The starting design was a 113-residue nanobody, modelled lying across a helix and neighbouring loops of its target, a bacterial protein of the H-NS histone family (possibly a single domain of it). Every structure and every change in binding described here was computed, not measured.

Target sequence: MPLDELWKLHGEVITALASSMEAQKLELQKRLDELGVRFGGSPKDVPQPRPYPKVLPKFRNPESSAETWSGRGRQPHWVLLLLARGGSLDDCRIQ

Starting nanobody sequence: QVQLQESGGGLVQPGGSLRLSCAASGTLIADYILGWYRQAPGKERELVASITSDGGPAYAESVEGRFTISRDNVKNTLYLQMNSLKPEDTAMYYCRDNNHSSWGQGTQVTVSS

Predicted starting complex, target first:
């Protein structure tokens, strides 16, 4: 297969993948609407989904017991310092 | 215990790109906090990038904007996309399970004109 056709095929694959992901996103949004879950609104004729559980702290800074982290989302500066010094998060785990 | 295998290193000119892979086996890494580290000759090993289980990345200042850490939990694999490479990026690159302190064997990246 010529190189030019390989590049064209690569572009077509990327385009098809992007379209497939957008179609899946739209289908998930449709299913959420059918279940009565909306940003900014709550349909009255279906049960409300459960609230997500509270995210609890999972790790504690050994050098400052007031600093904790859930292990999710953005990494706190104390975590990045710990990791930069070769520390391991299992050593900081809250029971 | 997780076993980690790096690949994708090599020789590249300044301004070039490489994509490192770290394949994990022995356990699923979906809940792990993972990182890339590097060690240049005569220097201490340094953190390059770290990623949480839900995909939250963090980067060293020296690589911010040029490197992208990502993960594919289906393939049980960690990635580092390195763009705009500089001679200062020359090092052995290691992936690490930051929960249990398991290390890969490393892959060499050399940036030279």
């Amino acid at each position: 297969m010529p190189l030019d056709e390989l590049w064209k095929l690569h572009g077509e694959v990327i385009t098809a993948l992007a379209s497939s992901m957008e179609a899946q996103k739209l289908e998930l949004q449709k299913r959420l609407d059918e279940l009565g879950v909306r940003f900014g609104g709550s349909p009255k004729d279906v049960p409300q989904p459960r609230p997500y559980p509270k995210v609890l702290p999972k790790f504690r800074n050994p050098e400052s017991s007031a600093e904790t982290w859930s292990g999710r989302g953005r990494q706190p500066h104390w975590v990045l310092l710990l990791l930069a010094r070769g520390g391991s998060l299992d050593d900081c785990r809250i029971q | 215990q997780v076993q980690l295998q790096e690949s994708g290193g090599g020789l590249v000119q300044p301004g070039g790109s490489l994509r490192l892979s770290c394949a994990a086996s022995g356990t699923l890494i979906a809940d792990y906090i993972l990182g890339w580290y590097r060690q240049a000759p005569g220097k201490e090993r340094e953190l390059v990038a770290s990623i949480t289980s839900d995909g939250g990345p963090a980067y060293a200042e020296s690589v911010e904007g040029r490197f992208t850490i990502s993960r594919d939990n289906v393939k049980n694999t960690l990635y580092l996309q390195m763009n705009s490479l500089k001679p200062e990026d020359t090092a052995m690159y290691y992936c690490r399970d930051n929960n249990h302190s398991s290390w890969g064997q490393g892959t060499q990246v050399t940036v030279s004109s």

Residues are numbered sequentially along each chain, not by an antibody scheme. The binder's Ile33, in CDR1, rested against the target's Trp69 and Leu89. In the framework, Tyr37 lay on the target's Leu83 and hydrogen-bonded to its backbone, while Leu47 met the target's Ala84. CDR2 gathered around the target's Gln75: Ser50 and Gly56 hydrogen-bonded to it, and Thr52 lay against both it and Trp69. Nearby, the binder's Asp54 engaged the target's Arg72 and Gly73, and Ala58 touched the target's Leu80. In CDR3, Arg96, Asn98, Asn99 and His100 hydrogen-bonded along the target from Gly86 to Asp90, largely to its backbone.

The first variant carried I51L and N98Y. If these mutations were made, binding would probably be severely compromised. The binder's Ile51 had only grazed the target's Gln75, but Asn98 had nestled against the target's Leu83 and formed a main-chain hydrogen bond with Leu89. No reliable pose was found for the variant. A tyrosine ring may be too large where the two backbones meet, although I51L could have contributed.

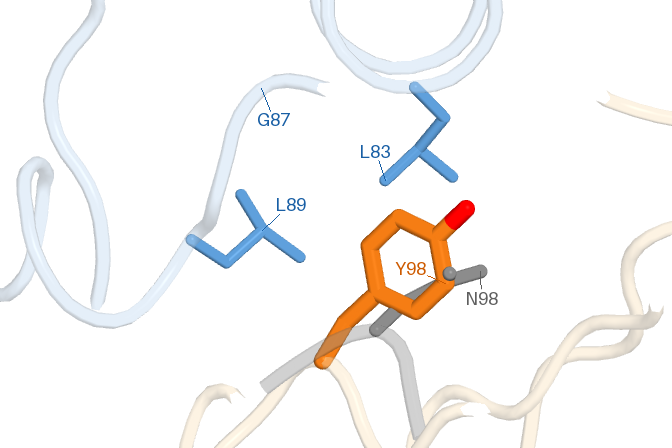
Close-up of N98Y, with the old side chain in gray, the new one in orange and the target's Leu83, Gly87 and Leu89 in blue. Dashes in these pictures mark polar contacts in a single prediction; the text goes by what most predictions agree on, which may be fewer bonds.

Edited by S50Y and S101W, the starting design was predicted to bind far less strongly. The binder's Ser50 had hydrogen-bonded to the target's Gln75 through both backbone and side chain, while Ser101 had just brushed the target's Ser88. The variant could not be placed with confidence. Each mutation exchanged a small residue for a large aromatic one, so crowding at either site was plausible.

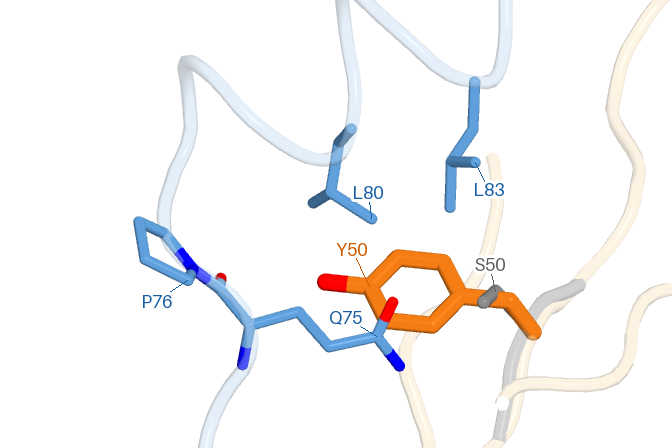
S50Y near the target's Gln75, Pro76, Leu80 and Leu83, with the variant laid onto the earlier design's pose.

Following S53Y and A58S, the binder was expected to bind more weakly. Its Ser53 had scarcely reached the target's Gly71, and Ala58 had sat against the target's Leu80. With no dependable pose to inspect, the cause was uncertain: serine is a poorer partner for leucine than alanine is, and tyrosine may have been awkward beside the target's loop.

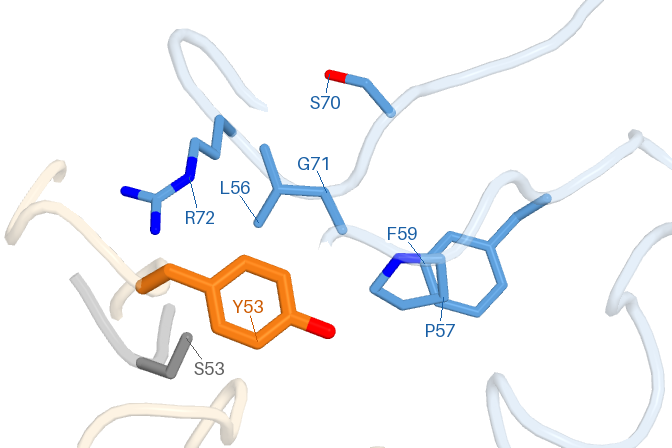
S53Y near the target's Phe59, Ser70, Gly71 and Arg72.

If G56N and S101G were introduced, binding would probably be improved. The binder's Asn56 kept the backbone hydrogen bond that glycine had made to the target's Gln75 and added a side chain that lay against Gly73. Gly101, like the serine before it, hardly touched the target's Ser88, which lost a hydrogen bond from the binder's Asn99 and gained one from Arg96. Arg96 also settled against the target's Gly86. Added contact at either loop could explain the gain. This variant became the best design so far, and both mutations were carried forward.

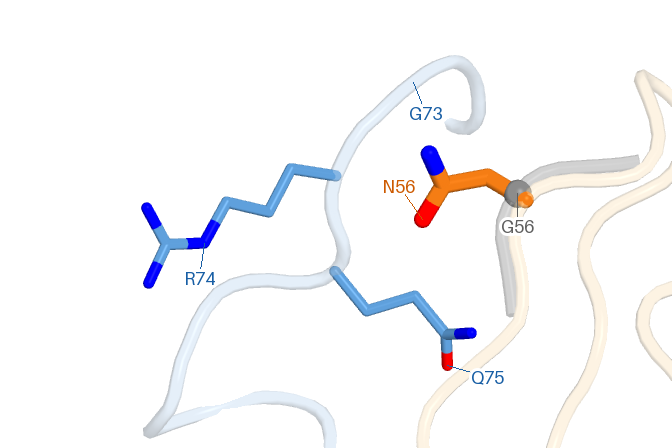
G56N beside the target's Gly73, Arg74 and Gln75.

With I33L and N98F, the best design so far was predicted to bind much less strongly. The binder's Ile33 had contacted the target's Trp69 and Leu89, and Asn98 its Leu83 and Leu89, but the variant had no convincing pose. This was another failure involving an aromatic ring at position 98, which suggested limited room there despite the hydrophobic surroundings.

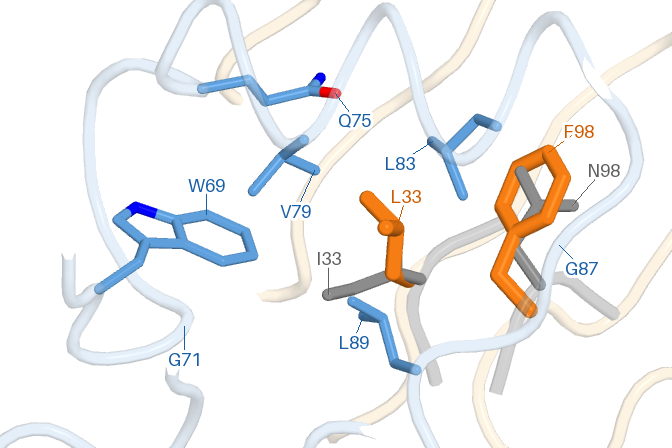
I33L and N98F among the target's Trp69, Val79, Leu83 and Leu89.

Following I33L and P57R, the binder was computed to bind more strongly. Leu33 retained the contacts with the target's Trp69 and Leu89 and also reached Leu83, apparently fitting this hydrophobic patch more fully. Arg57 was as marginal to the target's Gln75 as proline had been. Its neighbour Asn56, however, now lay against the target's Arg74 and made further hydrogen bonds to the backbone and side chain of Gln75, perhaps because removing proline freed the loop. The binder's Arg96 gave up its recently gained contacts. Both mutations entered the best design so far, and the tolerance of Leu33 pointed to N98F as the likelier problem in the preceding variant.

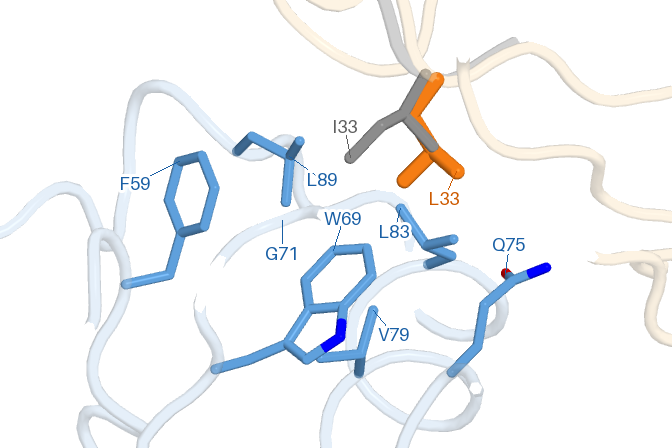
I33L among the target's Trp69, Val79, Leu83 and Leu89.

If N56G and G101S were made, restoring the original residues, binding would probably be greatly compromised. The binder's Gly56 held only the backbone hydrogen bond to the target's Gln75, and no longer lay against Gly73 or Arg74. Ser101 remained peripheral, yet the binder's Asn99 lost a main-chain bond to the target's Leu89, and His100 stopped resting against Asp90. The result supported the value of Asn56 and Gly101 as a pair without separating them.

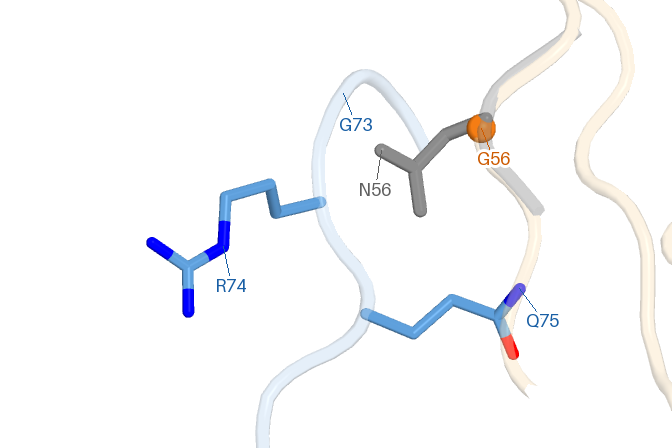
N56G beside the target's Gly73, Arg74 and Gln75.

Edited by I51T and N99L, the binder was expected to bind less strongly. Its Thr51 stayed at the fringe of the target's Gln75. Leu99 preserved the main-chain bonds to the target's Leu89 and Asp90 and added contact with Phe59 and Asp90. Elsewhere, the binder's Leu33 left the target's Leu83, Asn56 lost its backbone bond to Gln75, and His100 lost its hydrogen bond to Asp90. The new hydrophobic contact seemingly did not make up for these losses.

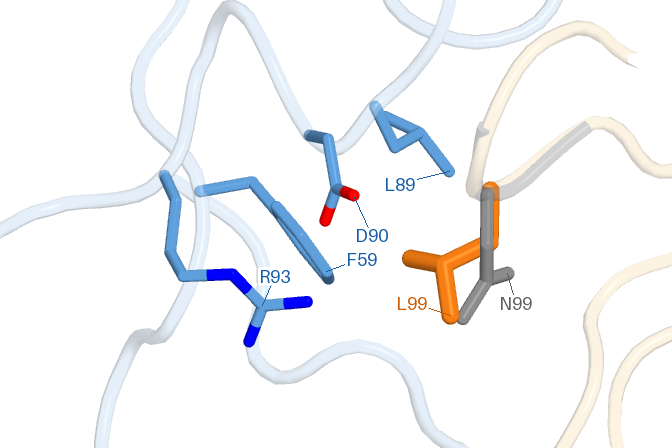
N99L near the target's Phe59, Leu89, Asp90 and Arg93, with the old binder laid onto the new pose.

Following N99V and G101H, the binder was predicted to bind far more weakly, and no trustworthy pose emerged. Its Asn99 had paired with the backbone of the target's Leu89 and Asp90, while Gly101 had little contact with Ser88. Histidine may have been too bulky at position 101, or unable to adopt glycine's backbone shape, but valine could not be excluded as the cause.

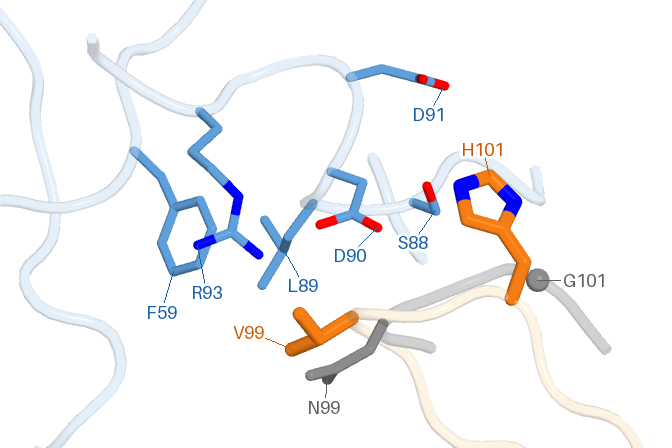
N99V and G101H near the target's Ser88, Leu89, Asp90 and Arg93.

If N56S and N99R were made, binding would probably be sharply reduced. The binder's Ser56 lay against the target's Gly73 and hydrogen-bonded to it, but missed Arg74 and kept only the backbone bond to Gln75. Arg99 maintained the main-chain pairing while bringing a positive charge close to the target's Arg93. The binder's Leu33 also lost the target's Trp69. Both the shorter reach at 56 and repulsion at 99 may have mattered.

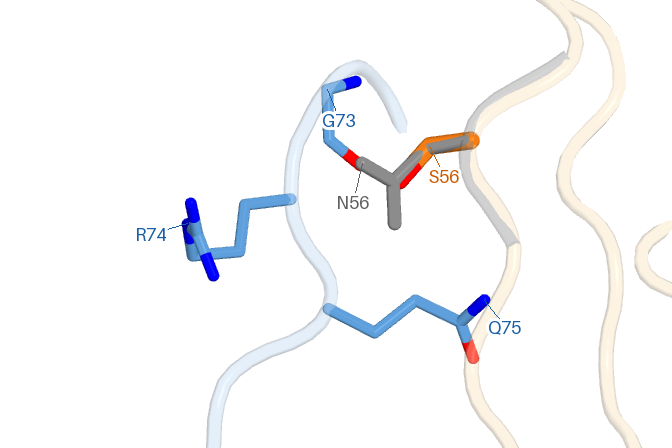
N56S beside the target's Gly73, Arg74 and Gln75.

With G55D, R57A and N99T, the binder was expected to bind about as strongly as before, and the variant was not adopted. Position 55 had no lasting target contact as either residue, Ala57 only skimmed the target's Gln75, and Thr99 kept the main-chain bonds to Leu89 and Asp90. The extra bonds from the binder's Asn56 to Gln75, which had appeared alongside Arg57, disappeared. Either they contributed little or another change offset their loss.

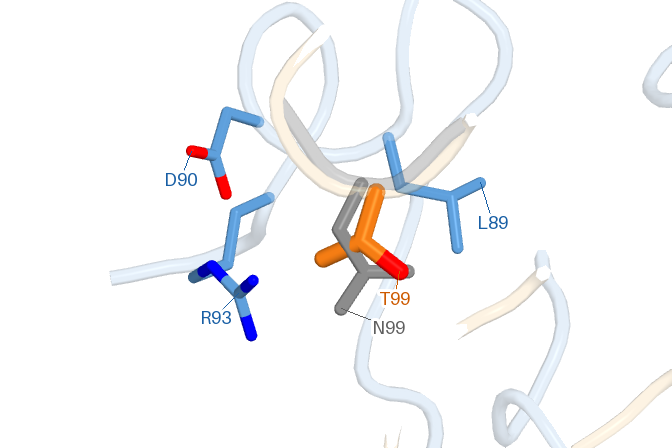
N99T near the target's Leu89, Asp90 and Arg93, with the old binder laid onto the new pose.

Following D54R and G101N, the binder was computed to bind much more weakly. Its Asp54 had lain against the target's Arg72 and hydrogen-bonded to the backbone of Gly73, whereas Gly101 had been at the edge of the interface. No pose could be assigned with confidence. Replacing a negative charge with a positive one beside Arg72 was a plausible cause, though the loss of glycine may have added to it.

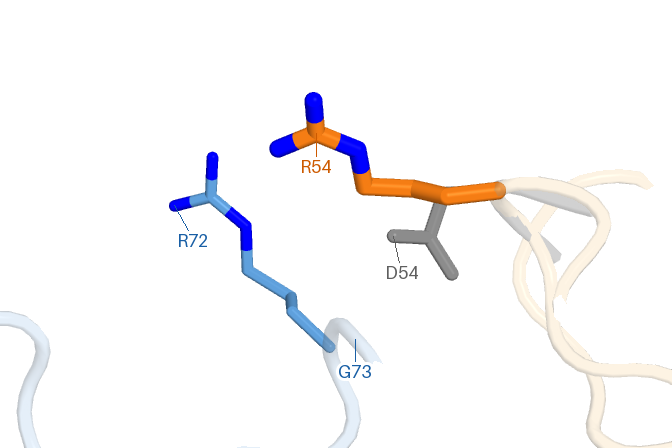
D54R beside the target's Arg72 and Gly73.

If N56L and N99A were introduced, binding would probably be badly impaired. The binder's Leu56 still lay against the target's Gly73 and Arg74 but made no hydrogen bonds to Gln75, suggesting that similar bulk could not substitute for asparagine's polar amide. Ala99 retained the main-chain pairing. The binder's Leu33 exchanged the target's Trp69 for Gln75, and Asp54 drew away from Arg72, so the disturbance extended beyond the mutated sites.

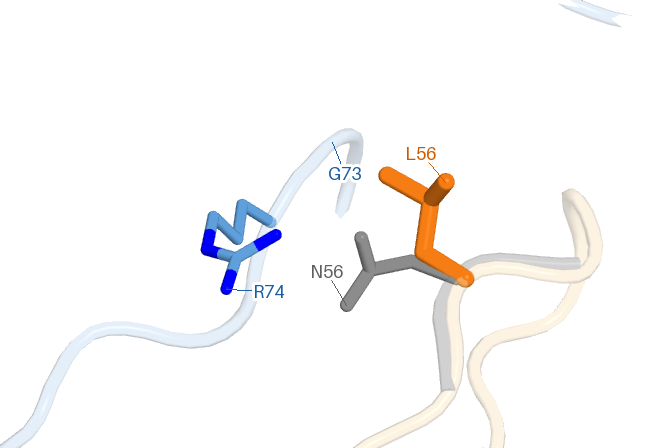
N56L beside the target's Gly73 and Arg74, with the old binder laid onto the new pose.

Edited by D54R, N56Y and G101P, the binder was predicted to bind far less strongly. The variant, for which no reliable pose was obtained, replaced both binder residues that had gripped the target's loop from Arg72 to Gln75. It also put a rigid proline in place of a flexible glycine. Any of these changes might have been responsible.

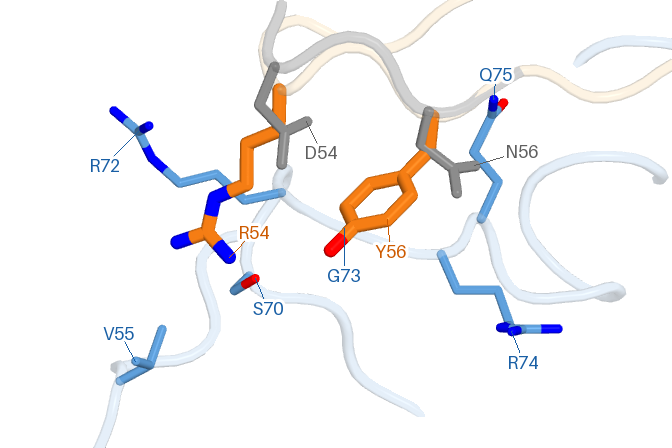
N56Y and D54R near the target's Arg72, Gly73, Arg74 and Gln75, with the variant laid onto the earlier design's pose.

Following N98S and N99F, the binder was expected to bind much more weakly, and its placement was uncertain. The two asparagines had formed the main-chain pairing with the target's Leu89 and Asp90. Serine may have been too short to maintain contact with the target's Leu83, or phenylalanine too large for the neighbouring site.

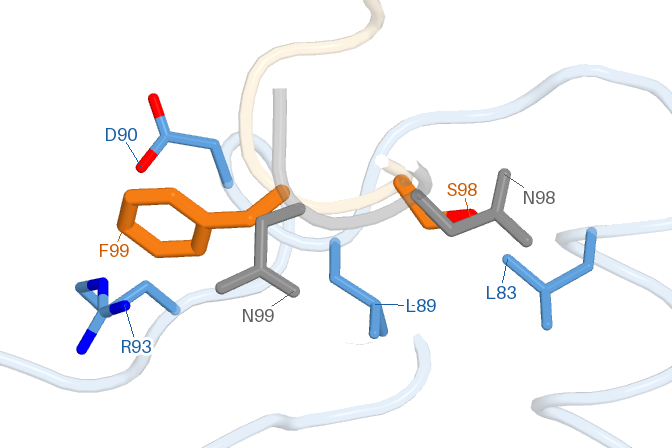
N98S and N99F near the target's Leu83, Leu89, Asp90 and Arg93.

If L28P, G55L and N99T were made, binding would probably be improved. The binder's positions 28 and 55 had no persistent target contact before or after, and Thr99 made the same main-chain bonds to the target's Leu89 and Asp90 as asparagine had. The contacts therefore did not explain the gain, although altered loop conformations might. All three mutations were kept.

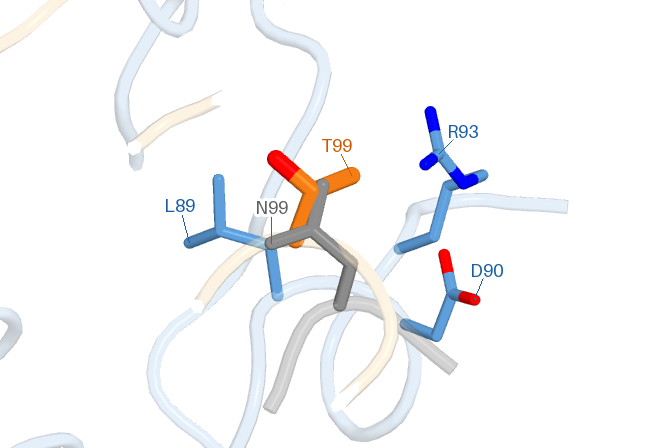
N99T near the target's Leu89, Asp90 and Arg93.

This variant was the best design overall, differing from the start by L28P, I33L, G55L, G56N, P57R, N99T and S101G. It was predicted to bind far better than the starting design, with moderate confidence in the modelled interface.

Final nanobody sequence: QVQLQESGGGLVQPGGSLRLSCAASGTPIADYLLGWYRQAPGKERELVASITSDLNRAYAESVEGRFTISRDNVKNTLYLQMNSLKPEDTAMYYCRDNTHGSWGQGTQVTVSS

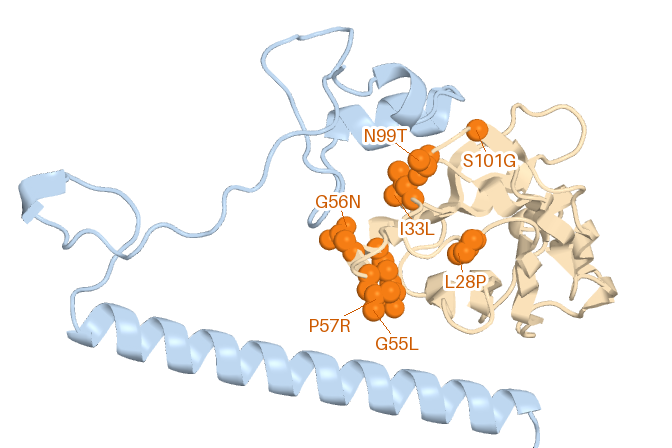
The whole final complex, with the target in pale blue, the binder in pale orange and the side chains that differ from the start as orange spheres.

Taken together, the predictions favored a binder that covered the target's hydrophobic patch and hydrogen-bonded on both sides of it. Leucine at binder position 33 suited the target's Trp69, Leu83 and Leu89, supported by Tyr37, Leu47 and Ala58 along the helix. The target's loop from Arg72 to Gln75 was best met by compact polar binder residues: Ser50, Thr52, an acidic Asp54 and the amide of Asn56. On the other side, the favored arrangement had the binder's Arg96 bonding to the target's Gly86 and Gly87, Asn98 and a small polar threonine or asparagine at 99 pairing with the backbone of Leu89 and Asp90, and His100 bonding to Asp90, followed by glycine at 101. Because mutations were always tested together, the cautions remain inferences. The predictions disfavored aromatic rings at binder positions 50, 53, 98 and 99, positive charges facing the target's Arg72 or Arg93, replacement of Asn56, and bulky or rigid residues at 101.